Interviewer: How does a small protein grip a surface where greasy methionines and phenylalanines lie beside charged side chains and exposed backbone? That is the problem for this 70-residue minibinder, whose target is an SCP2 domain-containing protein from a Pseudomonadota bacterium.

The target sequence is: MTIIDILQRGVDFSNTDEMTKEMLADFKDHRVGMKLDHEELTLVVKEGVISIEMGMQLDACHAAMQMKTIDVCSAIDNSFDLMEIREKGQLLKGDPTDMNIAVHFMATFPYFDAMVRLYQDDAGFREMVDQVKASL

The starting binder is: MYAFAFKVAKEYLEEQGLPSNSPITQLVVWLLYQNGRPSDDPEDLRENIKEVVEEYPEEIDELEEIVKEN

Backbone model:
Amino acid sequence: MTIIDILQRGVDFSNTDEMTKEMLADFKDHRVGMKLDHEELTLVVKEGVISIEMGMQLDACHAAMQMKTIDVCSAIDNSFDLMEIREKGQLLKGDPTDMNIAVHFMATFPYFDAMVRLYQDDAGFREMVDQVKASL
Amino acid sequence: MYAFAFKVAKEYLEEQGLPSNSPITQLVVWLLYQNGRPSDDPEDLRENIKEVVEEYPEEIDELEEIVKEN
């Protein structure tokens, strides 16, 4: 059980969740890199649909952040307010005070919000998140 | 709370005939949180949304232009 398993379950939920689909409407093409401890991946939002690509080609990303896996788990389980997540990480590409960059981070936020809601509502997902967090 | 604020903000923007696409609606919610104005009370939240929309027209206009390009 890894953070990738959690993130993929979040993708599957988000793409069927009506609230998330509404919040992702009008987001056309966004690529946000994430370095989570030893893992590199890219969150892709294309025509309102979320996917994960393993690996991160920084030149191809609109923005990118480095974060600890435990901080991602802690956002999902609401140990801190999800709105504070940018304060937990380090920027690899892009300045979020620039609206041209901020829009790309905004495209990924409904996905994280969906996982916060899934954690509260789904015992299986809770067990996944809690197990991964405890192993860190 | 985020999803609730999003729904209220989207309704307000639509009622006023203002841009209400998801990026604009999300910006309004982010500005609420930045200014310490989220609320569980729908009437308070709506009033705070009105204030944010009135106080940050330049940011909303800037994002609207950016959304057209993305």
């Amino acid at each position: 059980m890894t953070i990738i398993d959690i993130l993929q379950r979040g993708v599957d939920f988000s793409n069927t969740d009506e609230m998330t689909k509404e919040m992702l409407a009008d987001f056309k093409d966004h690529r946000v890199g994430m370095k989570l401890d030893h893992e590199e991946l890219t969150l892709v939002v294309k025509e309102g649909v979320i996917s994960i690509e393993m690996g991160m080609q920084l030149d191809a990303c609109h923005a990118a952040m480095q974060m600890k896996t435990i901080d991602v788990c802690s956002a999902i389980d609401n140990s801190f307010d999800l709105m504070e997540i940018r304060e937990k990480g380090q920027l690899l590409k892009g300045d979020p005070t620039d609206m041209n960059i901020a829009v790309h981070f905004m495209a990924t936020f409904p996905y994280f919000d969906a996982m916060v809601r899934l954690y509260q509502d789904d015992a299986g997902f809770r067990e996944m998140v809690d197990q991964v967090k405890a192993s860190l | 709370m985020y999803a609730f604020a999003f729904k209220v903000a989207k309704e307000y923007l639509e009622e006023q005939g203002l841009p209400s696409n998801s990026p604009i609606t999300q910006l309004v919610v982010w500005l609420l949180y930045q200014n310490g104005r989220p609320s569980d009370d729908p009437e308070d939240l709506r009033e705070n949304i009105k204030e944010v929309v009135e106080e940050y027209p330049e940011e909303i206009d800037e994002l609207e232009e950016i959304v057209k390009e993305n």

Designer: It has to cover the nonpolar surface while giving polar groups hydrogen-bond partners. Every structure and outcome here reflects a computational prediction of the interface, not a laboratory measurement.

Interviewer: The first round is Pro23Lys, in the binder's second helix. What happens?

Designer: The proline rests against target Phe27. The mutant is a better predicted binder and becomes the parent sequence, on which further mutations are made. Lysine keeps that contact, reaches target Val103 and hydrogen-bonds to the backbone of target Asp26. Its long carbon chain and polar tip probably suit this mixed surface.

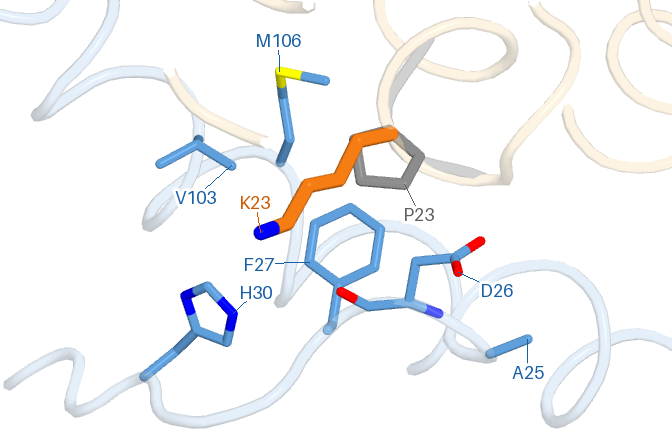
Pro23Lys is shown near target Asp26, Phe27 and Val103, with the old side chain gray, the new one orange and target residues blue. These views use one predicted model apiece and draw its polar contacts as dashes; the description keeps to bonds found in a majority of the models.

Interviewer: What about Ser22Ile, next door?

Designer: The serine hydrogen-bonds to target Asp26 and the backbone of target Met23. Replacing it is predicted to weaken binding. Isoleucine only leans on target Glu22 and Met23, and the binder shifts, suggesting that those bonds hold it in position.

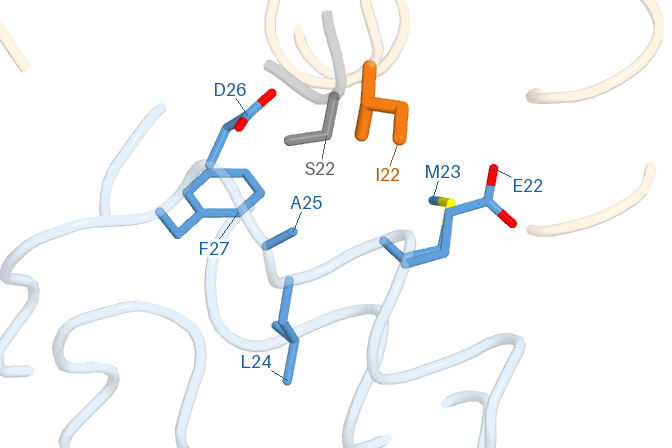
Ser22Ile is shown with target Glu22, Met23 and Asp26.

Interviewer: And Ile66Val, in the fourth helix?

Designer: The isoleucine touches target Met99 and Asn100. Predicted binding is about the same, so the parent sequence stays. Valine keeps both contacts and adds target Val103, so the extra carbon seems dispensable.

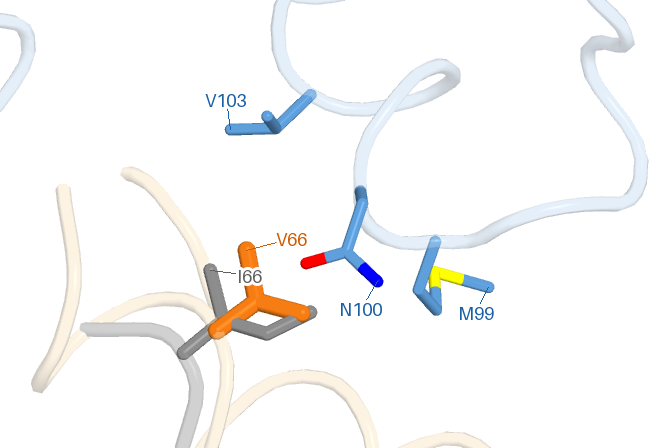
Ile66Val is shown with target Met99, Asn100 and Val103.

Interviewer: What does Ser20Lys do?

Designer: This loop serine has no lasting contact with the target. The mutation is predicted to impair binding. Lysine finds no partner either, and the mixed changes elsewhere, including a new salt bridge from binder Lys10 to target Glu22, don't clearly explain the result.

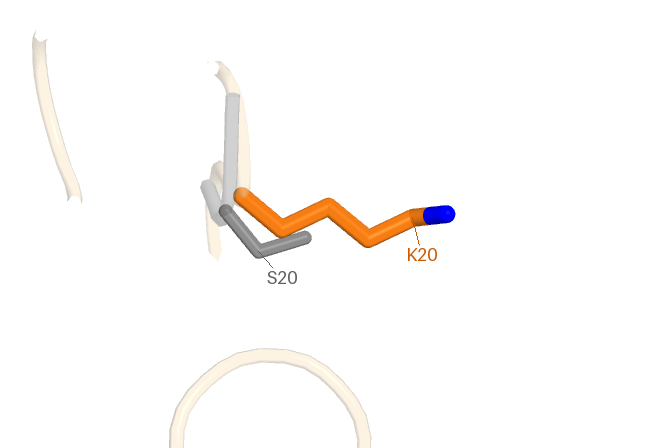
Ser20Lys is shown with no target residue close enough to draw.

Interviewer: How does Ser22Ile/Gln26His/Ile66Val fare?

Designer: Besides the serine and isoleucine already described, this changes a second-helix glutamine that bonds to the target's Met23 backbone and touches its Phe27 and Pro110. The combination is a poorer predicted binder. Histidine and valine preserve their predecessors' contacts, while binder Ile22 again makes no hydrogen bonds, which makes it the likeliest cause.

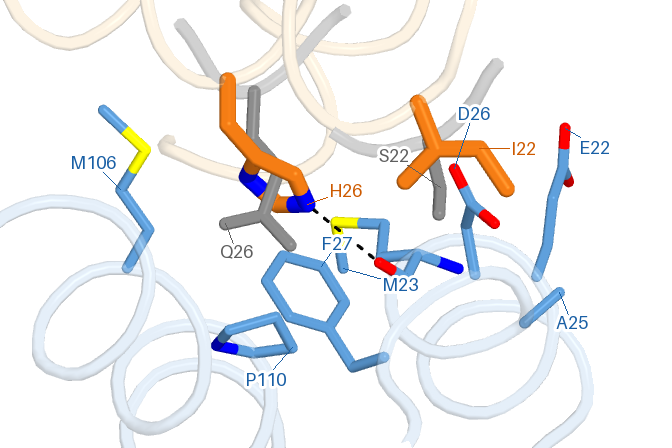
Ser22Ile and Gln26His are shown with target Met23, Asp26, Phe27 and Pro110.

Interviewer: What about Leu63Phe/Asn70Gln?

Designer: The fourth-helix leucine lies against target Met99 and Val103, and the terminal asparagine grazes target Lys28. The pair is predicted to strengthen binding, and both enter the parent sequence. Phenylalanine additionally reaches target Met106, while glutamine brushes target Lys28, Asn100 and Val103. The ring may fill this nonpolar patch better, though the round doesn't separate the two mutations.

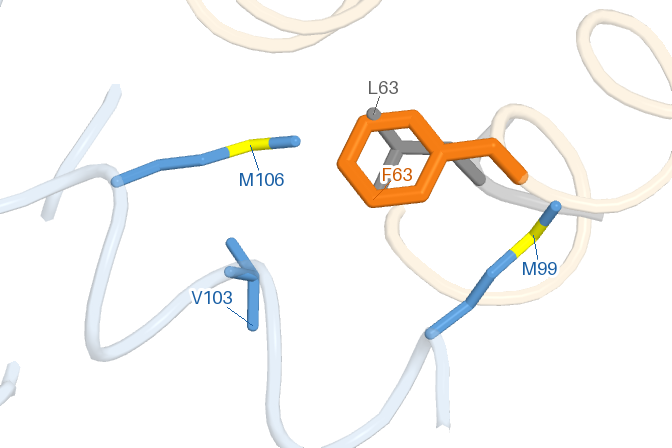
Leu63Phe is shown with target Met99, Val103 and Met106.

Interviewer: And Glu59Tyr/Ile66Val/Glu69Asp?

Designer: In the binder's fourth helix, Glu59 and Ile66 both touch target Met99, while binder Glu69, in the tail, has no regular partner. The trio is predicted to improve binding and is carried forward. Tyrosine and valine keep the same partners, and aspartate just reaches target Lys28. An aromatic ring may suit methionine better than a carboxylate does, but no single mutation can take the credit.

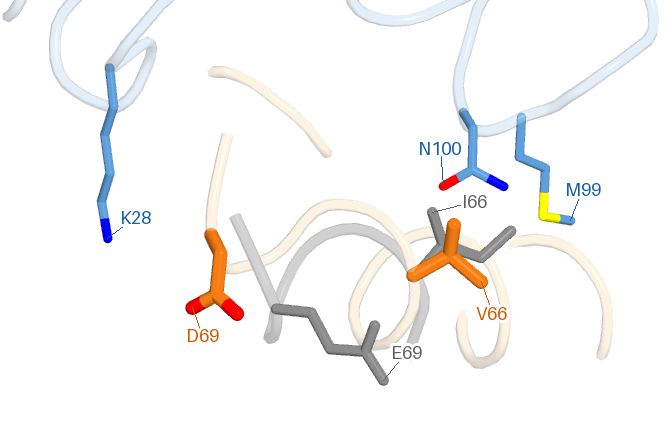
Ile66Val and Glu69Asp are shown with target Lys28, Met99 and Asn100.

Interviewer: What happens with Lys10Arg, in the first helix?

Designer: The lysine lies against target Glu22. Predicted binding is essentially unchanged, and lysine stays. Arginine forms a salt bridge with that glutamate, but binder Phe6 loses contact with it, perhaps offsetting any gain.

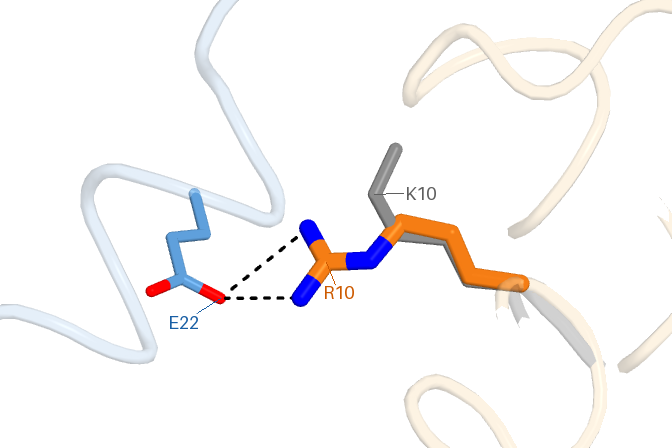
Lys10Arg is shown with target Glu22.

Interviewer: And with Phe63Val/Asp69Glu?

Designer: The ring spans target Met99, Val103 and Met106, and the aspartate skims target Lys28. This is a much poorer predicted binder. Valine reaches only target Met99, and glutamate has no steady partner. Lost nonpolar coverage is a plausible cause, although the tail mutation may contribute.

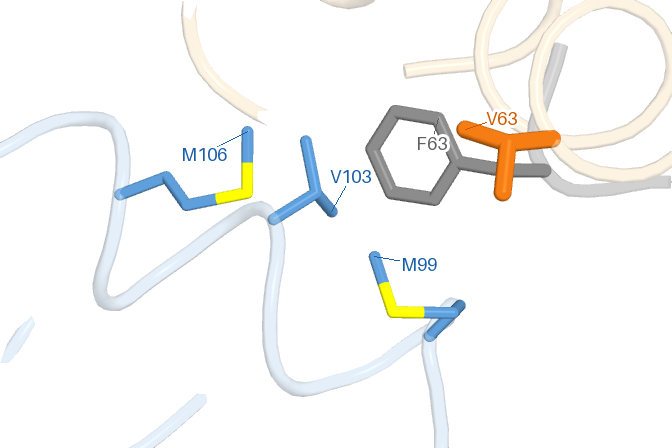
Phe63Val is shown with target Met99, Val103 and Met106.

Interviewer: What does Trp30Gln do, in the second helix?

Designer: The tryptophan covers target Met83, Arg86, Phe105, Met106 and Phe109. Predicted binding hardly moves, and the parent sequence is retained. Glutamine keeps only the two methionines, so the ring's broad contact may matter less than its size suggests.

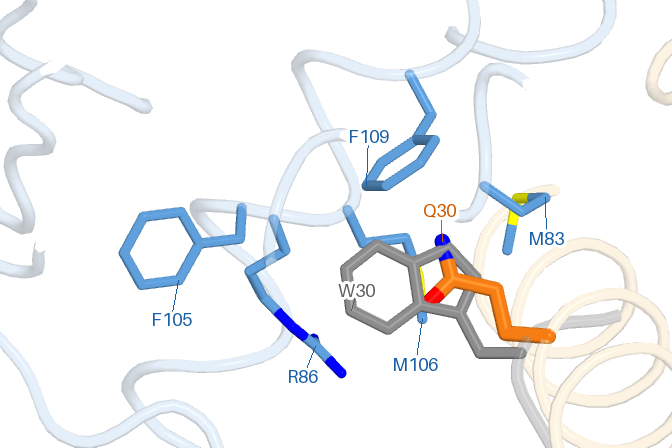
Trp30Gln is shown with target Met83, Arg86, Phe105, Met106 and Phe109.

Interviewer: How about Asn21Asp/Leu27Val/Tyr33His?

Designer: The loop asparagine touches target Asp26, while the second-helix leucine and tyrosine meet target Met106 and Met83, respectively. The set is predicted to weaken binding sharply. Valine and histidine keep those contacts, but the new aspartate puts a negative charge beside target Asp26. Repulsion is a reasonable explanation, though that mutation isn't tested alone.

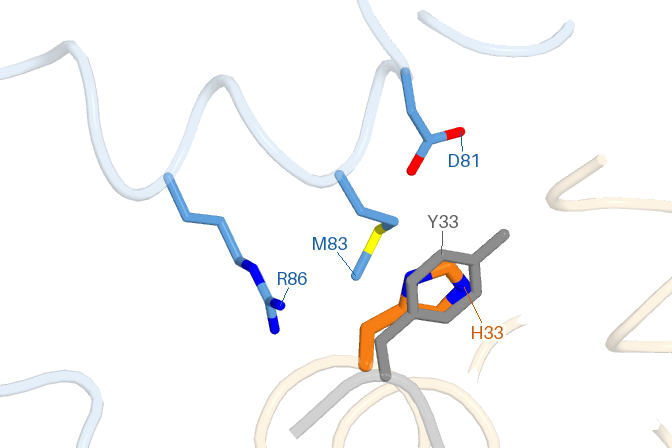
Tyr33His is shown with target Asp81, Met83 and Arg86.

Interviewer: And Lys23Pro/Trp30Asn?

Designer: The lysine bonds to the target's Asp26 backbone, and the tryptophan covers the patch around target Met83 and Met106. The result is a poorer predicted binder. Proline cannot donate that bond, and asparagine only grazes the methionines. Undoing the first round's gain could account for this, but the asparagine may share the blame.

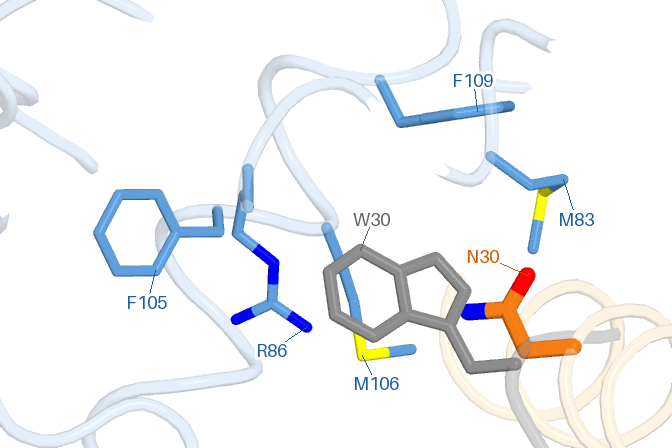
Trp30Asn is shown with target Met83, Met106 and Phe109.

Interviewer: What comes of Ser22Asn/Trp30Glu?

Designer: The serine bonds to the backbones of target Met23 and Asp26, and the tryptophan occupies the same patch as before. The pair is predicted to impair binding severely. The asparagine side chain bonds to the target's Glu22 backbone instead, and glutamate makes only glancing contacts. Either could be costly on this evidence.

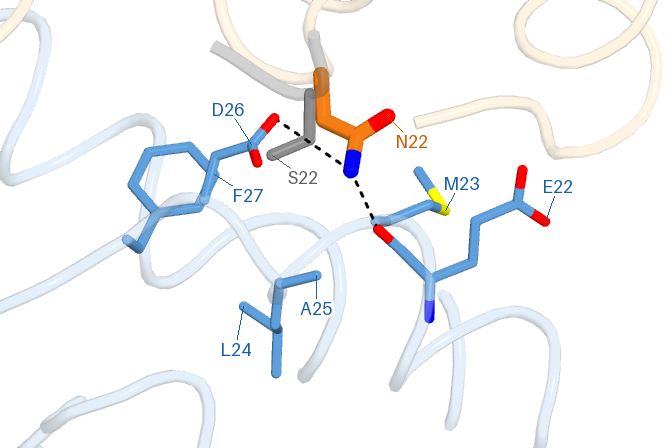
Ser22Asn is shown with target Glu22, Met23 and Asp26.

Interviewer: What about Lys7Leu/Lys10His?

Designer: These first-helix lysines touch target Met19 and Glu22, respectively. Predicted binding stays roughly level, and neither mutation is kept. Leucine holds the methionine contact and histidine brushes the glutamate, so neither positive charge appears essential.

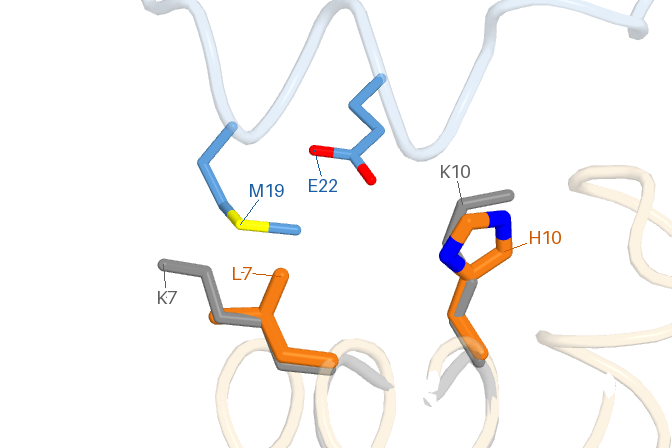
Lys7Leu and Lys10His are shown with target Met19 and Glu22.

Interviewer: And Ser22Asn by itself?

Designer: The serine starts with its bonds to target Met23 and Asp26. This mutation alone is predicted to weaken binding greatly. Asparagine still bonds to target Asp26, but its backbone partner becomes target Glu22, and the distant bond from binder Lys68 to target Lys28 disappears. Polarity seems insufficient here, probably because side-chain length and geometry matter too.

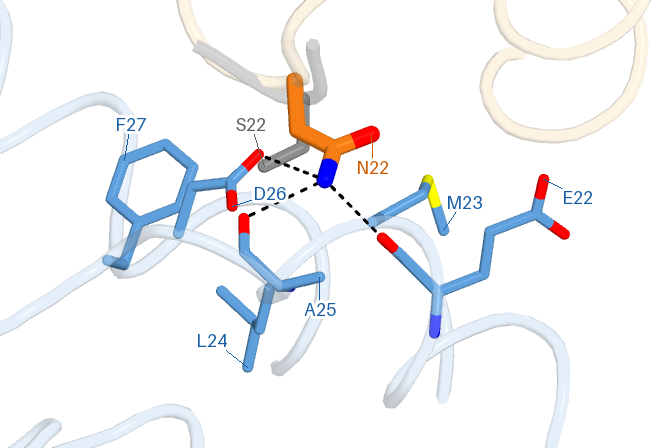
Ser22Asn is shown beside the target stretch from Glu22 to Phe27.

Interviewer: How does Lys23Pro/Phe63Leu/Gln70Asn fare?

Designer: The lysine bonds to target Asp26, and the ring covers target Met99, Val103 and Met106. In the current parent sequence, the glutamine's backbone bonds to target Lys28, Asp29 and His30, and its side chain to target His104. Restoring the three starting residues gives a far poorer predicted binder. Leucine keeps the ring's partners, but proline and asparagine lose the hydrogen bonds, which may explain much of the decline.

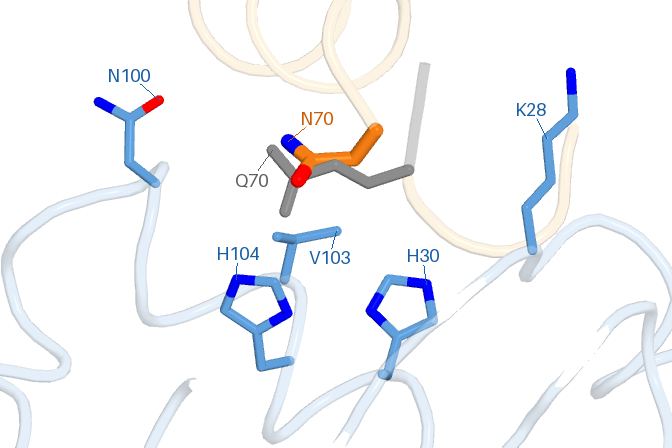
Gln70Asn is shown with target Lys28, His30, Val103 and His104.

Interviewer: And Ser22Thr/Phe63Met?

Designer: The serine holds target Met23 and Asp26, and the phenylalanine sits on its three nonpolar partners. Together the mutations are predicted to impair binding heavily. Threonine still bonds to target Asp26 but loses the hydroxyl's bonds to the target backbone, while methionine misses target Val103. Threonine's extra methyl may crowd the site, though the two effects can't be separated.

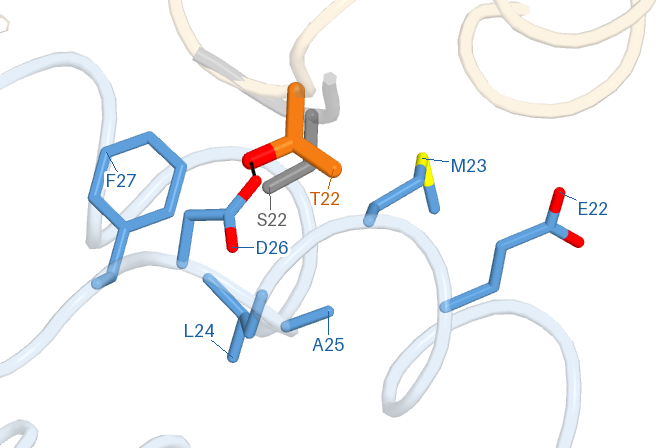
Ser22Thr is shown with target Met23, Asp26 and Phe27.

Interviewer: Which design comes out best overall?

Designer: The one from the seventh round, carrying Pro23Lys/Glu59Tyr/Leu63Phe/Ile66Val/Glu69Asp/Asn70Gln. It is a far better predicted binder than the starting design, and its interface is modelled with confidence.

Its sequence is: MYAFAFKVAKEYLEEQGLPSNSKITQLVVWLLYQNGRPSDDPEDLRENIKEVVEEYPEYIDEFEEVVKDQ

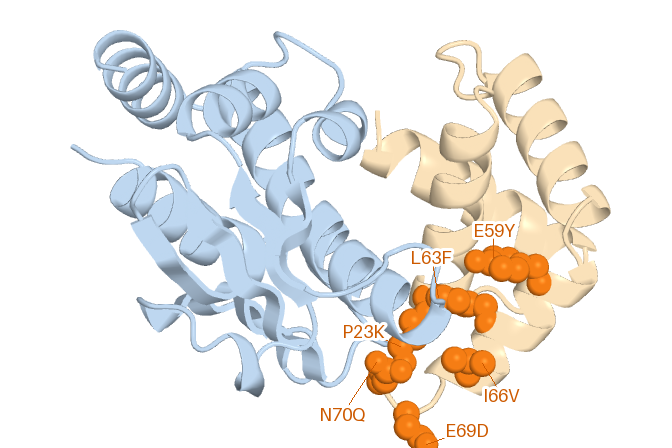
The final complex is shown with the target pale blue, the binder pale orange and side chains that differ from the start as orange spheres.

Interviewer: So what does this target want from a binder?

Designer: The predictions favor precise hydrogen bonds beside broad nonpolar contact. The clearest preferences are serine at binder position 22, small enough to bond to the target backbone at Met23 and Asp26, and lysine over proline at binder position 23, adding another bond while lying across target Phe27 and Val103.

They also favor phenylalanine at binder position 63, against target Met99, Val103 and Met106, along with binder Tyr59 and a tail ending in Gln70 that bonds to the target's Lys28 to His30 stretch. Those preferences come only from combined mutations, so they are less certain. Binder positions 7 and 10 look tolerant, position 66 takes isoleucine or valine, and position 30 accepts glutamine in place of tryptophan.

The predictions argue against larger or branched residues at binder position 22 and against lysine at position 20. More tentatively, they disfavor a small side chain at binder position 63 and a negative charge at position 21, next to target Asp26.